An arginine sits at the end of a strand in the target, a mannose-6-phosphate isomerase of the cupin superfamily from Alphaproteobacteria. It shares the binding site with tyrosines, a proline-containing loop and several acidic side chains. The binder is an antibody Fv.

Target sequence: MPFESTISAVPTVLAENDRSKITRWDFEPGATTGWHEHEMDYAVVILTDSTMAYEADGEVTEKQVKPGDSYLRPKGVQHDVKNAGPGPLSFIEIETKP

Starting design: VH: QVQLVQSGAEVKKPGSSVKVSCKASGYTFKNNFISWVRQAPGQGLEYLGIIDMEDGETNYNEKFKGRVTITADKSTSTAYMELSSLRSEDTAVYYCARHYGLNGYLLTGAGVWGQGTMVTVSS VL: DVVMTQSPLSLPVTLGQPASISCRSSQSLVDSMKDTYLYWFQQRPGQSPRRLIYKGKYRDSGVPDRFSGSGSGTDFTLKISRVEAEDVGVYYCMQTLQLPITFGQGTKLEIK

Predicted structure:
Amino acid sequence: MPFESTISAVPTVLAENDRSKITRWDFEPGATTGWHEHEMDYAVVILTDSTMAYEADGEVTEKQVKPGDSYLRPKGVQHDVKNAGPGPLSFIEIETKP
Amino acid sequence: QVQLVQSGAEVKKPGSSVKVSCKASGYTFKNNFISWVRQAPGQGLEYLGIIDMEDGETNYNEKFKGRVTITADKSTSTAYMELSSLRSEDTAVYYCARHYGLNGYLLTGAGVWGQGTMVTVSS
Amino acid sequence: DVVMTQSPLSLPVTLGQPASISCRSSQSLVDSMKDTYLYWFQQRPGQSPRRLIYKGKYRDSGVPDRFSGSGSGTDFTLKISRVEAEDVGVYYCMQTLQLPITFGQGTKLEIK
């Protein structure tokens, strides 16, 4: 796990029912989610102009993201996410319950 | 650190079958796929198929239409590739390779390879 | 199926000189996360393939920095800034965006 950080990303649950959970994630520069496994299929909608890094399976990638960038991932992904840029990173995570 | 160890070399007659094993060790998380790739002498790499070690779902190269069967034993972290109705042109080194992914999505690819298994088909 | 085409197929290089290998895919290898599912491998004589580059441009741990990957969408390049004797072997590109997994034909690098 290449990310070691003393700063944690902050999740805020915005909405939840028996089918979906919507969480806002806010990252100060250098903040990480910590290693975790997603238990649900999920979508991400980026809210900020930021540099986002992630680590999965020992591989680290970085990308520039902008508001509105969106992607889908299936449940079971194990990774760590970091704000690798100088400004804030925020995104909306939409999890789909089985 | 992940390692893939394959079964030993095999000499087979045309018309028979071969089953090659690939045992994975050293990984601490789910989402492993094992692909099988062969290389005939002096030739390039040819995909045979892949298996999701979690649920046993497979994808096969259509070229081999029912001759290849890939299975997994999750309890021993071992994948198997069986090639039937062997022909002389099936003589090749057979490799397994590990991918990280799930549900048919390969999030990373072939970071670890087995040592290869030589299969010789001769009459 | 995604067709992967390498050029050249044979690459004689003078020791210490640069080398460049091209790989072209029949369709884009970029997903909705803007990750690129293109990988480069080195196969030395008598050995298993070894991954050099993942996701188009990231060097694996332990791979010398004279190796670099670049490219976009459908056109990719592996470069060796200064070829050394241990670089002899066959180089392959591979895509994993879609099953079946497909490889380029291979590029045999030799010291001339």

All structures and changes in binding described here come from computation, not from measurement. Numbering is sequential along each chain. Binder residues carry the label VH or VL, and unlabelled residues, such as that arginine, Arg73, belong to the target. Each candidate is made from the template, the best design so far.

## Candidate 1: VL 32

Q: In CDR-L1, VL Ser32 only grazes Ser70, Tyr71 and Leu72. What comes of changing VL serine 32 to aspartate?

A: A predicted gain, and the edit enters the template. The aspartate rests against Tyr71, hydrogen-bonds to the Leu72 backbone and forms a salt bridge with Arg73. Its charge and slightly longer reach probably engage groups that serine cannot.

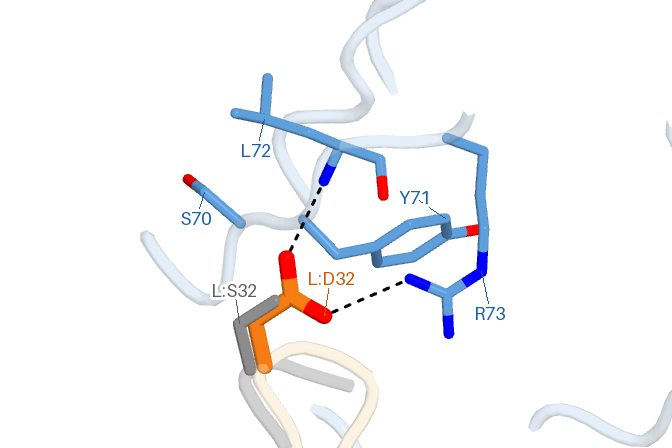
VL serine 32 to aspartate, with the old side chain gray, the new one orange, and target Ser70, Tyr71, Leu72 and Arg73 blue. Here and below, any dashes link polar atoms that lie close in one sampled model; the discussion ignores those that don't recur across predictions.

## Candidate 2: VL 57

Q: VL Lys57, in CDR-L2, has no lasting contact with the target. Does changing VL lysine 57 to serine matter?

A: Predicted binding is about the same, and the template stays. Serine finds no partner either, which likely explains the indifference.

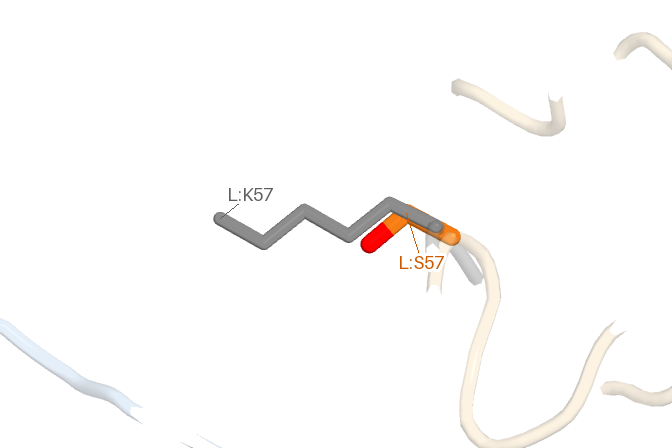
VL lysine 57 to serine, with no target residue near enough to draw.

## Candidate 3: VH 108 and VL 33

Q: VH Thr108, in CDR-H3, hydrogen-bonds to Asp57 and touches Glu59. VL Met33 lies against Tyr54, Tyr71 and Arg73, its backbone bonding to Lys63. What follows from VH threonine 108 to asparagine with VL methionine 33 to alanine?

A: The pair is predicted to diminish binding greatly and is dropped. No reliable bound arrangement emerges. Alanine may leave a hollow where methionine meets the tyrosines, but this candidate cannot separate the two edits.

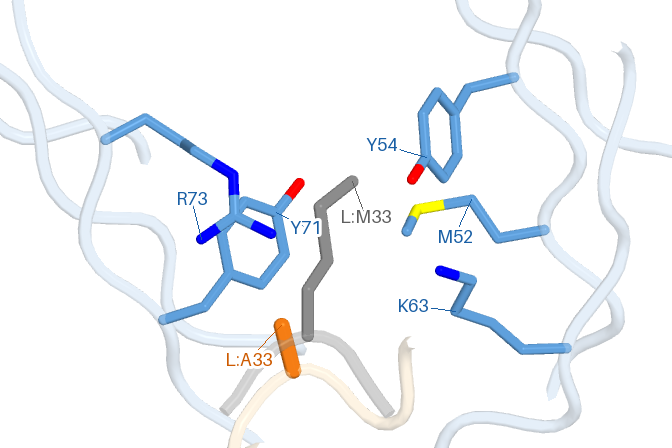
VL methionine 33 to alanine, overlaid on the template's pose, with Met52, Tyr54, Lys63, Tyr71 and Arg73.

## Candidate 4: VL 34

Q: VL Lys34, in CDR-L1, pairs with Asp69 while sitting near the like-charged Lys66. How does VL lysine 34 to arginine fare?

A: The modelled interaction gets weaker, so lysine stays. Arginine keeps both neighbours and adds a hydrogen bond to the Gln64 backbone, so the contacts do not explain the loss.

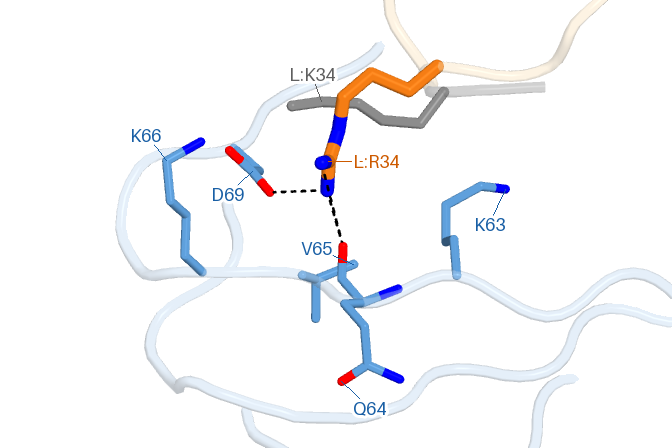
VL lysine 34 to arginine, with Lys63, Gln64, Val65, Lys66 and Asp69.

## Candidate 5: VH 29

Q: VH Phe29, in CDR-H1, leans on Asp57. What is the effect of VH phenylalanine 29 to serine?

A: Expected affinity hardly moves, and the template is unchanged. Serine only brushes Asp57 and Gln78, suggesting that the ring's contact with the aspartate is worth little.

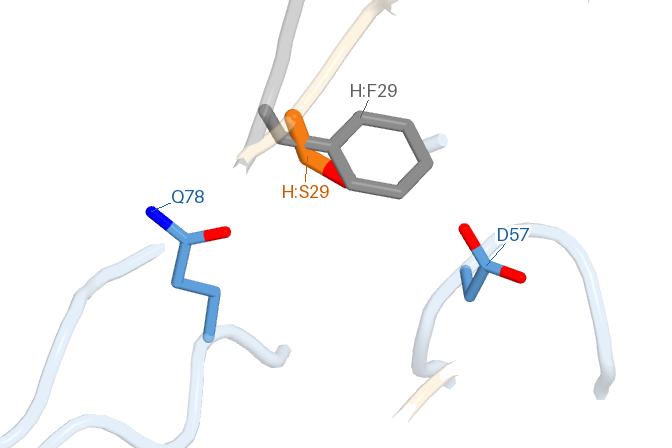
VH phenylalanine 29 to serine, near Asp57 and Gln78.

## Candidate 6: VH 29 and VL 54

Q: VH Phe29 touches Asp57, while framework residue VL Tyr54 lies against Glu59 and Val60 and hydrogen-bonds to the Val60 backbone. What about VH phenylalanine 29 to lysine with VL tyrosine 54 to isoleucine?

A: A large predicted loss, and neither edit is kept. The lysine has no stable partner, and the isoleucine touches only Glu59. Since VH 29 tolerates serine, the missing tyrosine ring and hydroxyl are the likelier cause, although lysine could carry its own cost.

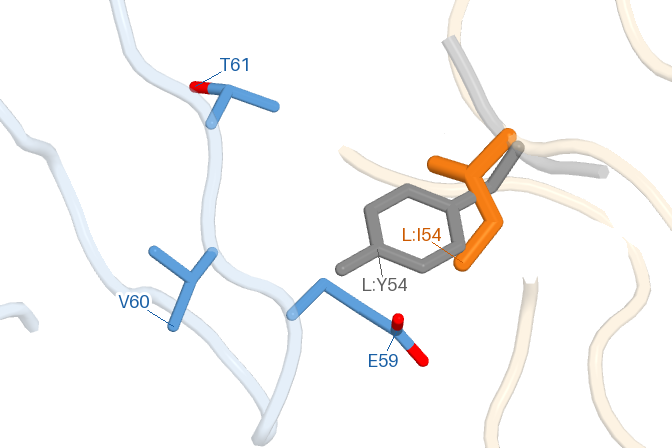
VL tyrosine 54 to isoleucine, with Glu59, Val60 and Thr61.

## Candidate 7: VH 108

Q: VH Thr108 bonds to Asp57 and rests on Glu59. What does VH threonine 108 to asparagine do alone?

A: It is expected to hurt, and threonine stays. Asparagine hydrogen-bonds to Glu59 instead of Asp57. Elsewhere, VL Asp35 gains a salt bridge with Arg73, but VL Asp60 comes near the like-charged Glu59. The compact threonine may simply fit better. The loss is smaller than in candidate 3, implying that removing VL Met33 adds to the damage there.

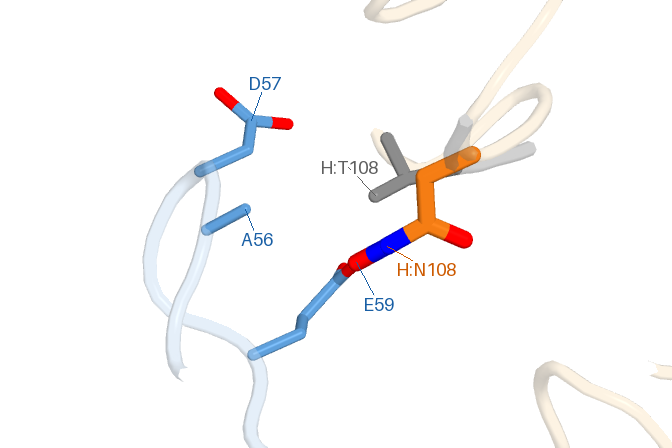
VH threonine 108 to asparagine, with Ala56, Asp57 and Glu59.

## Candidate 8: VH 33 and VH 105

Q: VH Phe33, in CDR-H1, makes no persistent target contact. VH Tyr105, in CDR-H3, touches and hydrogen-bonds to Arg73. What results from VH phenylalanine 33 to leucine with VH tyrosine 105 to phenylalanine?

A: Together they are predicted to boost binding, and both join the template. VH Phe105 lies against Arg73 and Pro74, while VH Leu33 stays out of contact. VH Leu102 loses touch with Gly76, and VL Met33 loses its backbone bond to Lys63. A nonpolar ring may suit the proline and the arginine's hydrocarbon stem, but neither edit can be credited alone.

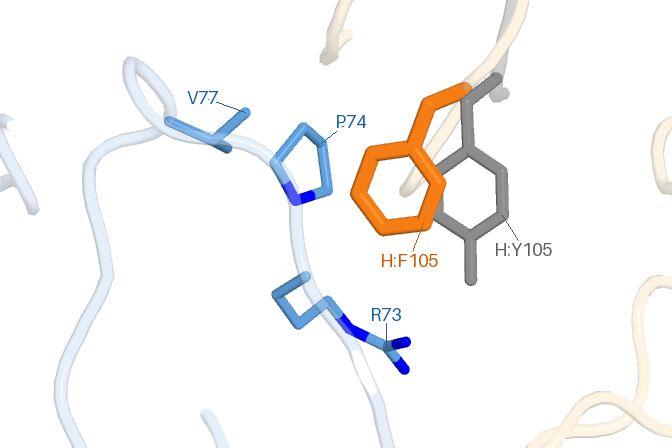
VH tyrosine 105 to phenylalanine, with Arg73, Pro74 and Val77.

## Candidate 9: VH 100 and VL 32

Q: VH Tyr100, in CDR-H3, covers Ala56 and Asp57 and bonds to the Gln78 backbone. VL Asp32 engages Tyr71, Leu72 and Arg73. What happens with VH tyrosine 100 to leucine and VL aspartate 32 to tyrosine?

A: The edits are expected to reduce affinity sharply and are discarded. The binder cannot be placed on the target with confidence. Losing both a hydrogen-bonding hydroxyl and a charge partner for Arg73 is a plausible cause, in unknown shares.

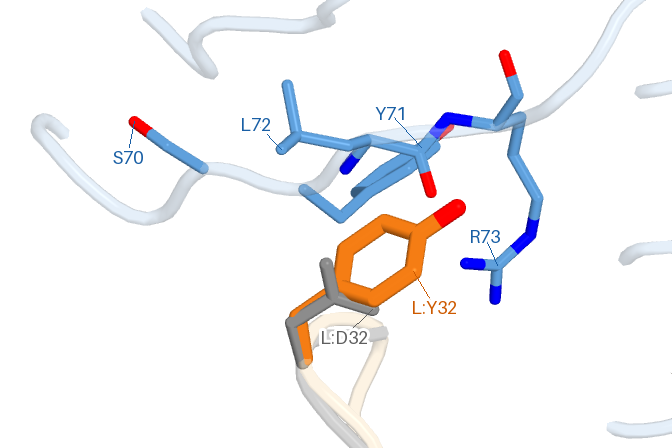
VL aspartate 32 to tyrosine, overlaid on the template's pose, with Ser70, Tyr71, Leu72 and Arg73.

## Candidate 10: VH 108

Q: In the current template, VH Thr108 rests on Glu59. How does VH threonine 108 to arginine turn out?

A: It brings a predicted loss and is not kept. Arginine does form a salt bridge with Glu59, but VH Leu107 leaves Val77 and VL Asp35 loses a hydrogen bond to Thr61. Accommodating the longer side chain apparently costs more than the charge pair returns.

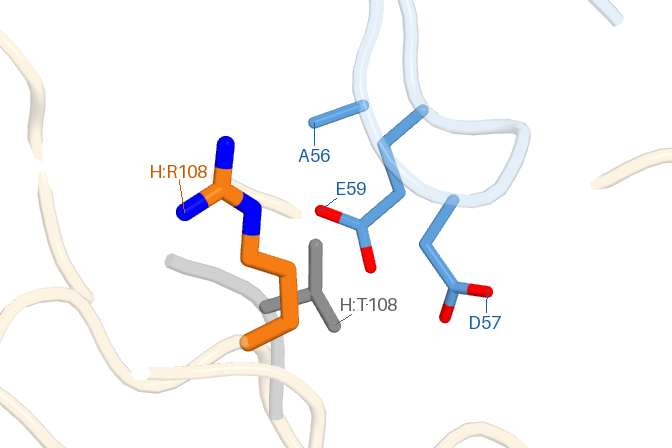
VH threonine 108 to arginine, with Ala56, Asp57 and Glu59.

## Candidate 11: VL 37

Q: VL Tyr37, in CDR-L1, just reaches Arg73. What does VL tyrosine 37 to phenylalanine do?

A: The modelled interaction holds about level, and the template stands. Phenylalanine makes no lasting contact, so the hydroxyl seems to contribute little.

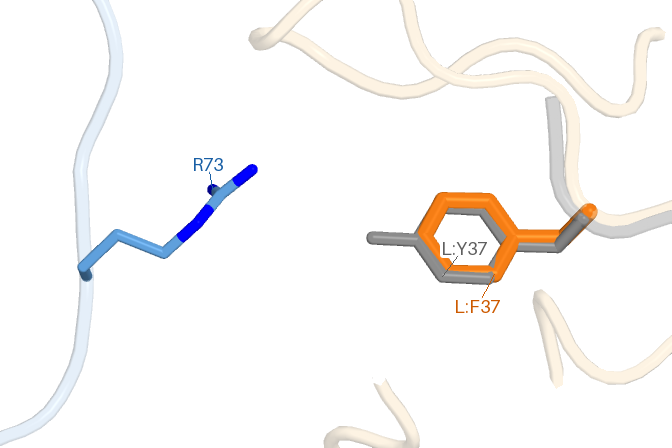
VL tyrosine 37 to phenylalanine, near Arg73.

## Candidate 12: VH 107

Q: VH Leu107, in CDR-H3, sits against Val77. What follows from VH leucine 107 to aspartate?

A: No real change is predicted, and leucine stays. Aspartate touches and hydrogen-bonds to the target's Tyr54, while VH Asn31 picks up Gln78 and VH Leu102 regains Gly76. These contacts may offset the lost hydrophobic packing.

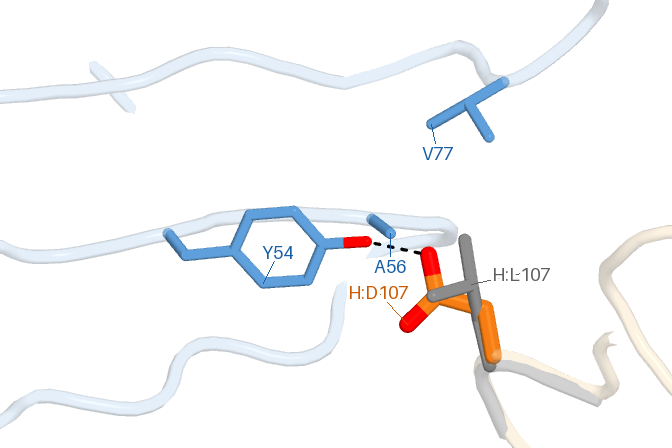
VH leucine 107 to aspartate, with target Tyr54, Ala56 and Val77.

## Candidate 13: VL 31

Q: VL Asp31, in CDR-L1, forms a salt bridge with Arg73. What is the effect of VL aspartate 31 to tryptophan?

A: The modelled interaction gets much weaker, and aspartate is retained. With no dependable complex to inspect, the likely reason is that Arg73 loses a charge partner and the bulky indole crowds the loop.

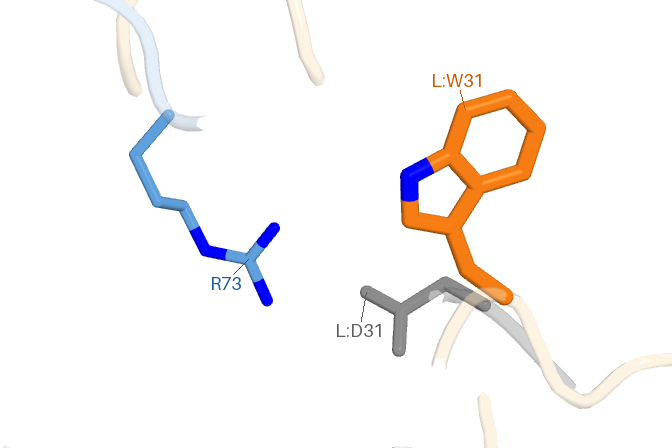
VL aspartate 31 to tryptophan, overlaid on the template's pose, with Arg73.

## Candidate 14: VL 32

Q: VL Asp32 contacts Tyr71, the Leu72 backbone and Arg73. How does VL aspartate 32 to serine fare in this template?

A: The reversal is predicted to diminish binding, so aspartate stays. Serine merely skims Ser70 and Tyr71, and VL Asp31 also loses its bridge to Arg73. Regained hydrogen bonds at VH Thr108 and VL Met33 do not compensate. The two aspartates appear to hold the arginine together.

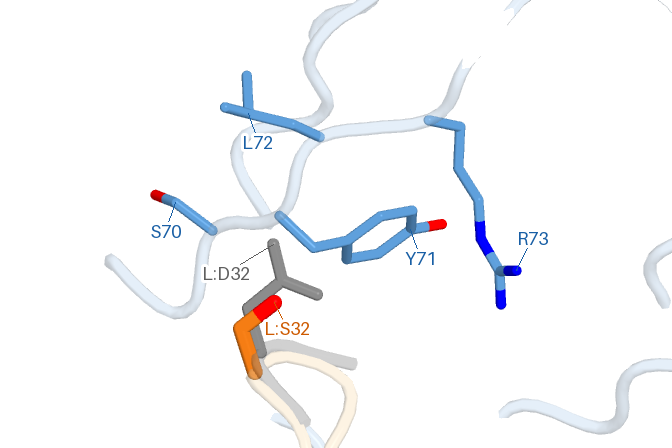
VL aspartate 32 to serine, with Ser70, Tyr71, Leu72 and Arg73.

## Candidate 15: VH 110

Q: VH Ala110, in CDR-H3, has no stable target contact. What comes of VH alanine 110 to serine?

A: The edit is expected to enhance affinity and is carried forward. Serine has no steady partner on the target either, but VH Thr108 now hydrogen-bonds to Asp57, and VL Tyr39 to Glu59. The effect is probably indirect, perhaps a shift in how the loop settles against these acids.

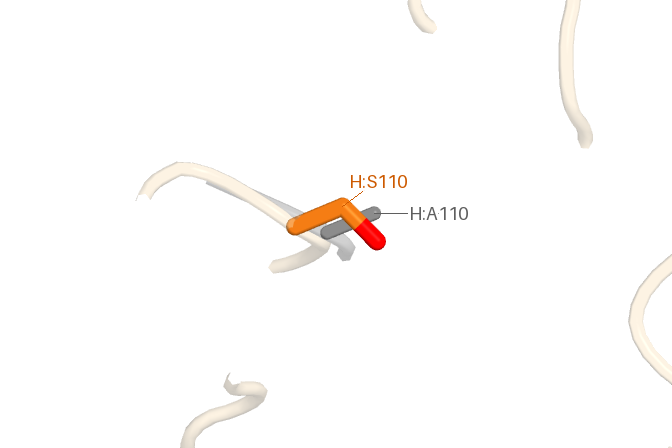
VH alanine 110 to serine, with no target residue near enough to draw.

## Candidate 16: VH 100 and VH 109

Q: VH Tyr100 lies against Ala56, Asp57 and Val77 and bonds to the Gln78 backbone. The backbone of VH Gly109 bonds to Glu59. What about VH tyrosine 100 to lysine with VH glycine 109 to histidine?

A: A large predicted loss leaves the template as it is. Lysine touches only Asp57, and histidine has no lasting contact. VH Phe105, VH Leu107 and VH Thr108 also lose contacts, though others appear nearby. Removing the ring, adding bulk at the glycine, or both may reshape CDR-H3.

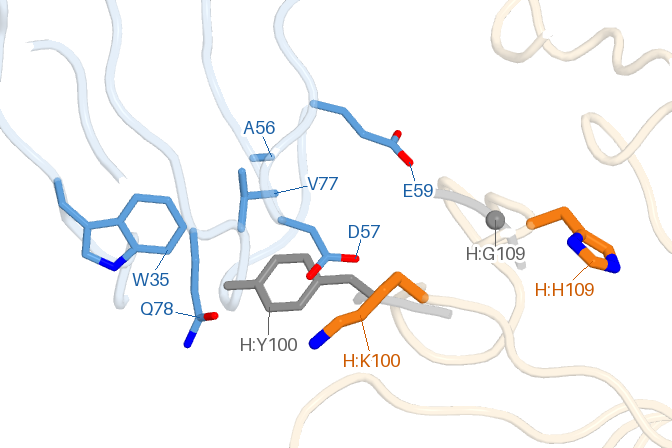
VH tyrosine 100 to lysine and VH glycine 109 to histidine, with Trp35, Ala56, Asp57, Glu59, Val77 and Gln78.

## Candidate 17: VH 108

Q: VH Thr108 hydrogen-bonds to Asp57 and touches Glu59. What does VH threonine 108 to tyrosine do?

A: It is expected to hurt and is left out. Tyrosine lies on Ala56 and Glu59 without bonding to Asp57. Despite new contacts elsewhere, VH Gly109 lets go of Glu59, VH Leu107 of Val77 and VH Phe105 of Arg73. As with asparagine and arginine, a side chain larger than threonine seems to fit poorly.

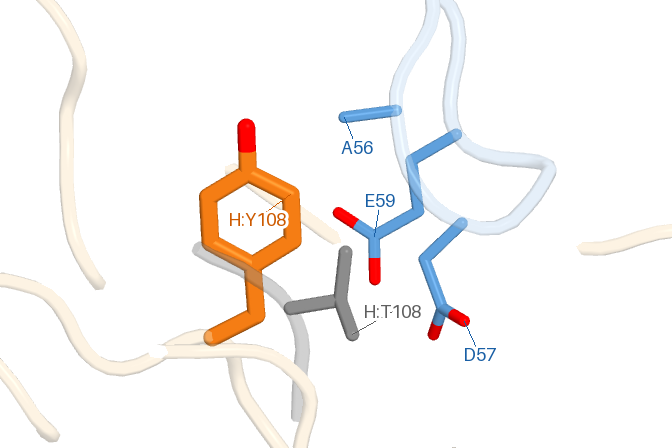
VH threonine 108 to tyrosine, with Ala56, Asp57 and Glu59.

## Candidate 18: VH 105 and VL 34

Q: VH Phe105 covers Arg73 and Pro74. VL Lys34 touches Lys63, bonds to the Gln64 backbone and pairs with Asp69, near Lys66. What results from VH phenylalanine 105 to glutamate with VL lysine 34 to arginine?

A: Predicted binding falls steeply, and neither edit is kept. Glutamate scarcely reaches Pro74, while arginine keeps Gln64 and Asp69. VL Asp32 loses its bridge to Arg73, and VL Asp35 its packing against Thr61. The arginine edit alone costs less in an earlier template, so replacing the ring with an acid probably adds to the loss.

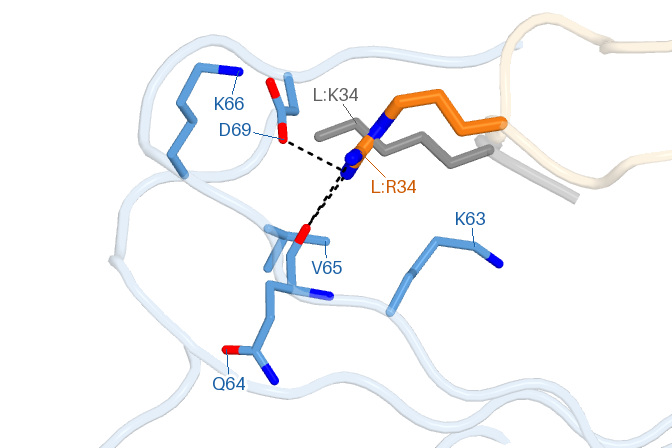
VL lysine 34 to arginine, with Lys63, Gln64, Val65, Lys66 and Asp69.

## The final design

The best design is candidate 15: VH: QVQLVQSGAEVKKPGSSVKVSCKASGYTFKNNLISWVRQAPGQGLEYLGIIDMEDGETNYNEKFKGRVTITADKSTSTAYMELSSLRSEDTAVYYCARHYGLNGFLLTGSGVWGQGTMVTVSS VL: DVVMTQSPLSLPVTLGQPASISCRSSQSLVDDMKDTYLYWFQQRPGQSPRRLIYKGKYRDSGVPDRFSGSGSGTDFTLKISRVEAEDVGVYYCMQTLQLPITFGQGTKLEIK

It combines VL serine 32 to aspartate, VH phenylalanine 33 to leucine, VH tyrosine 105 to phenylalanine and VH alanine 110 to serine, for a large predicted gain over the start.

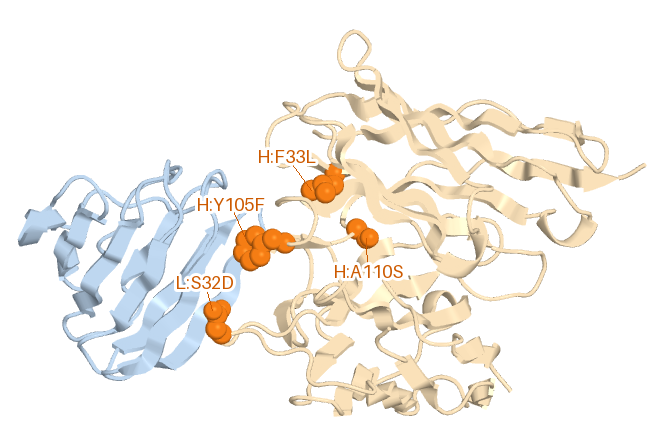
The final complex, with the target pale blue, the binder pale orange and side chains that differ from the start as orange spheres.

## What this target wants

Around Arg73, the predictions favor aspartates at VL 31 and VL 32. Paired edits also point to nonpolar cover from VL Met33 and VH Phe105. Opposite Asp69, lysine is preferred to arginine at VL 34.

At Asp57 and Glu59, they favor a compact threonine at VH 108, with serine at VH 110 apparently helping indirectly. VH Arg98 and VL Arg51 supply salt bridges here, though neither is tested. VH Tyr100 and VL Tyr54, which both pack and bond to the target's backbone, look worth keeping, as does VH Gly109, although that evidence comes only from paired edits.

VL 57, VL 37, VH 29 and VH 107 each tolerate the single edit tried. The predictions argue against enlarging VH 108, stripping the acids or nonpolar cover from Arg73, and adding a salt bridge at the expense of neighbouring contacts.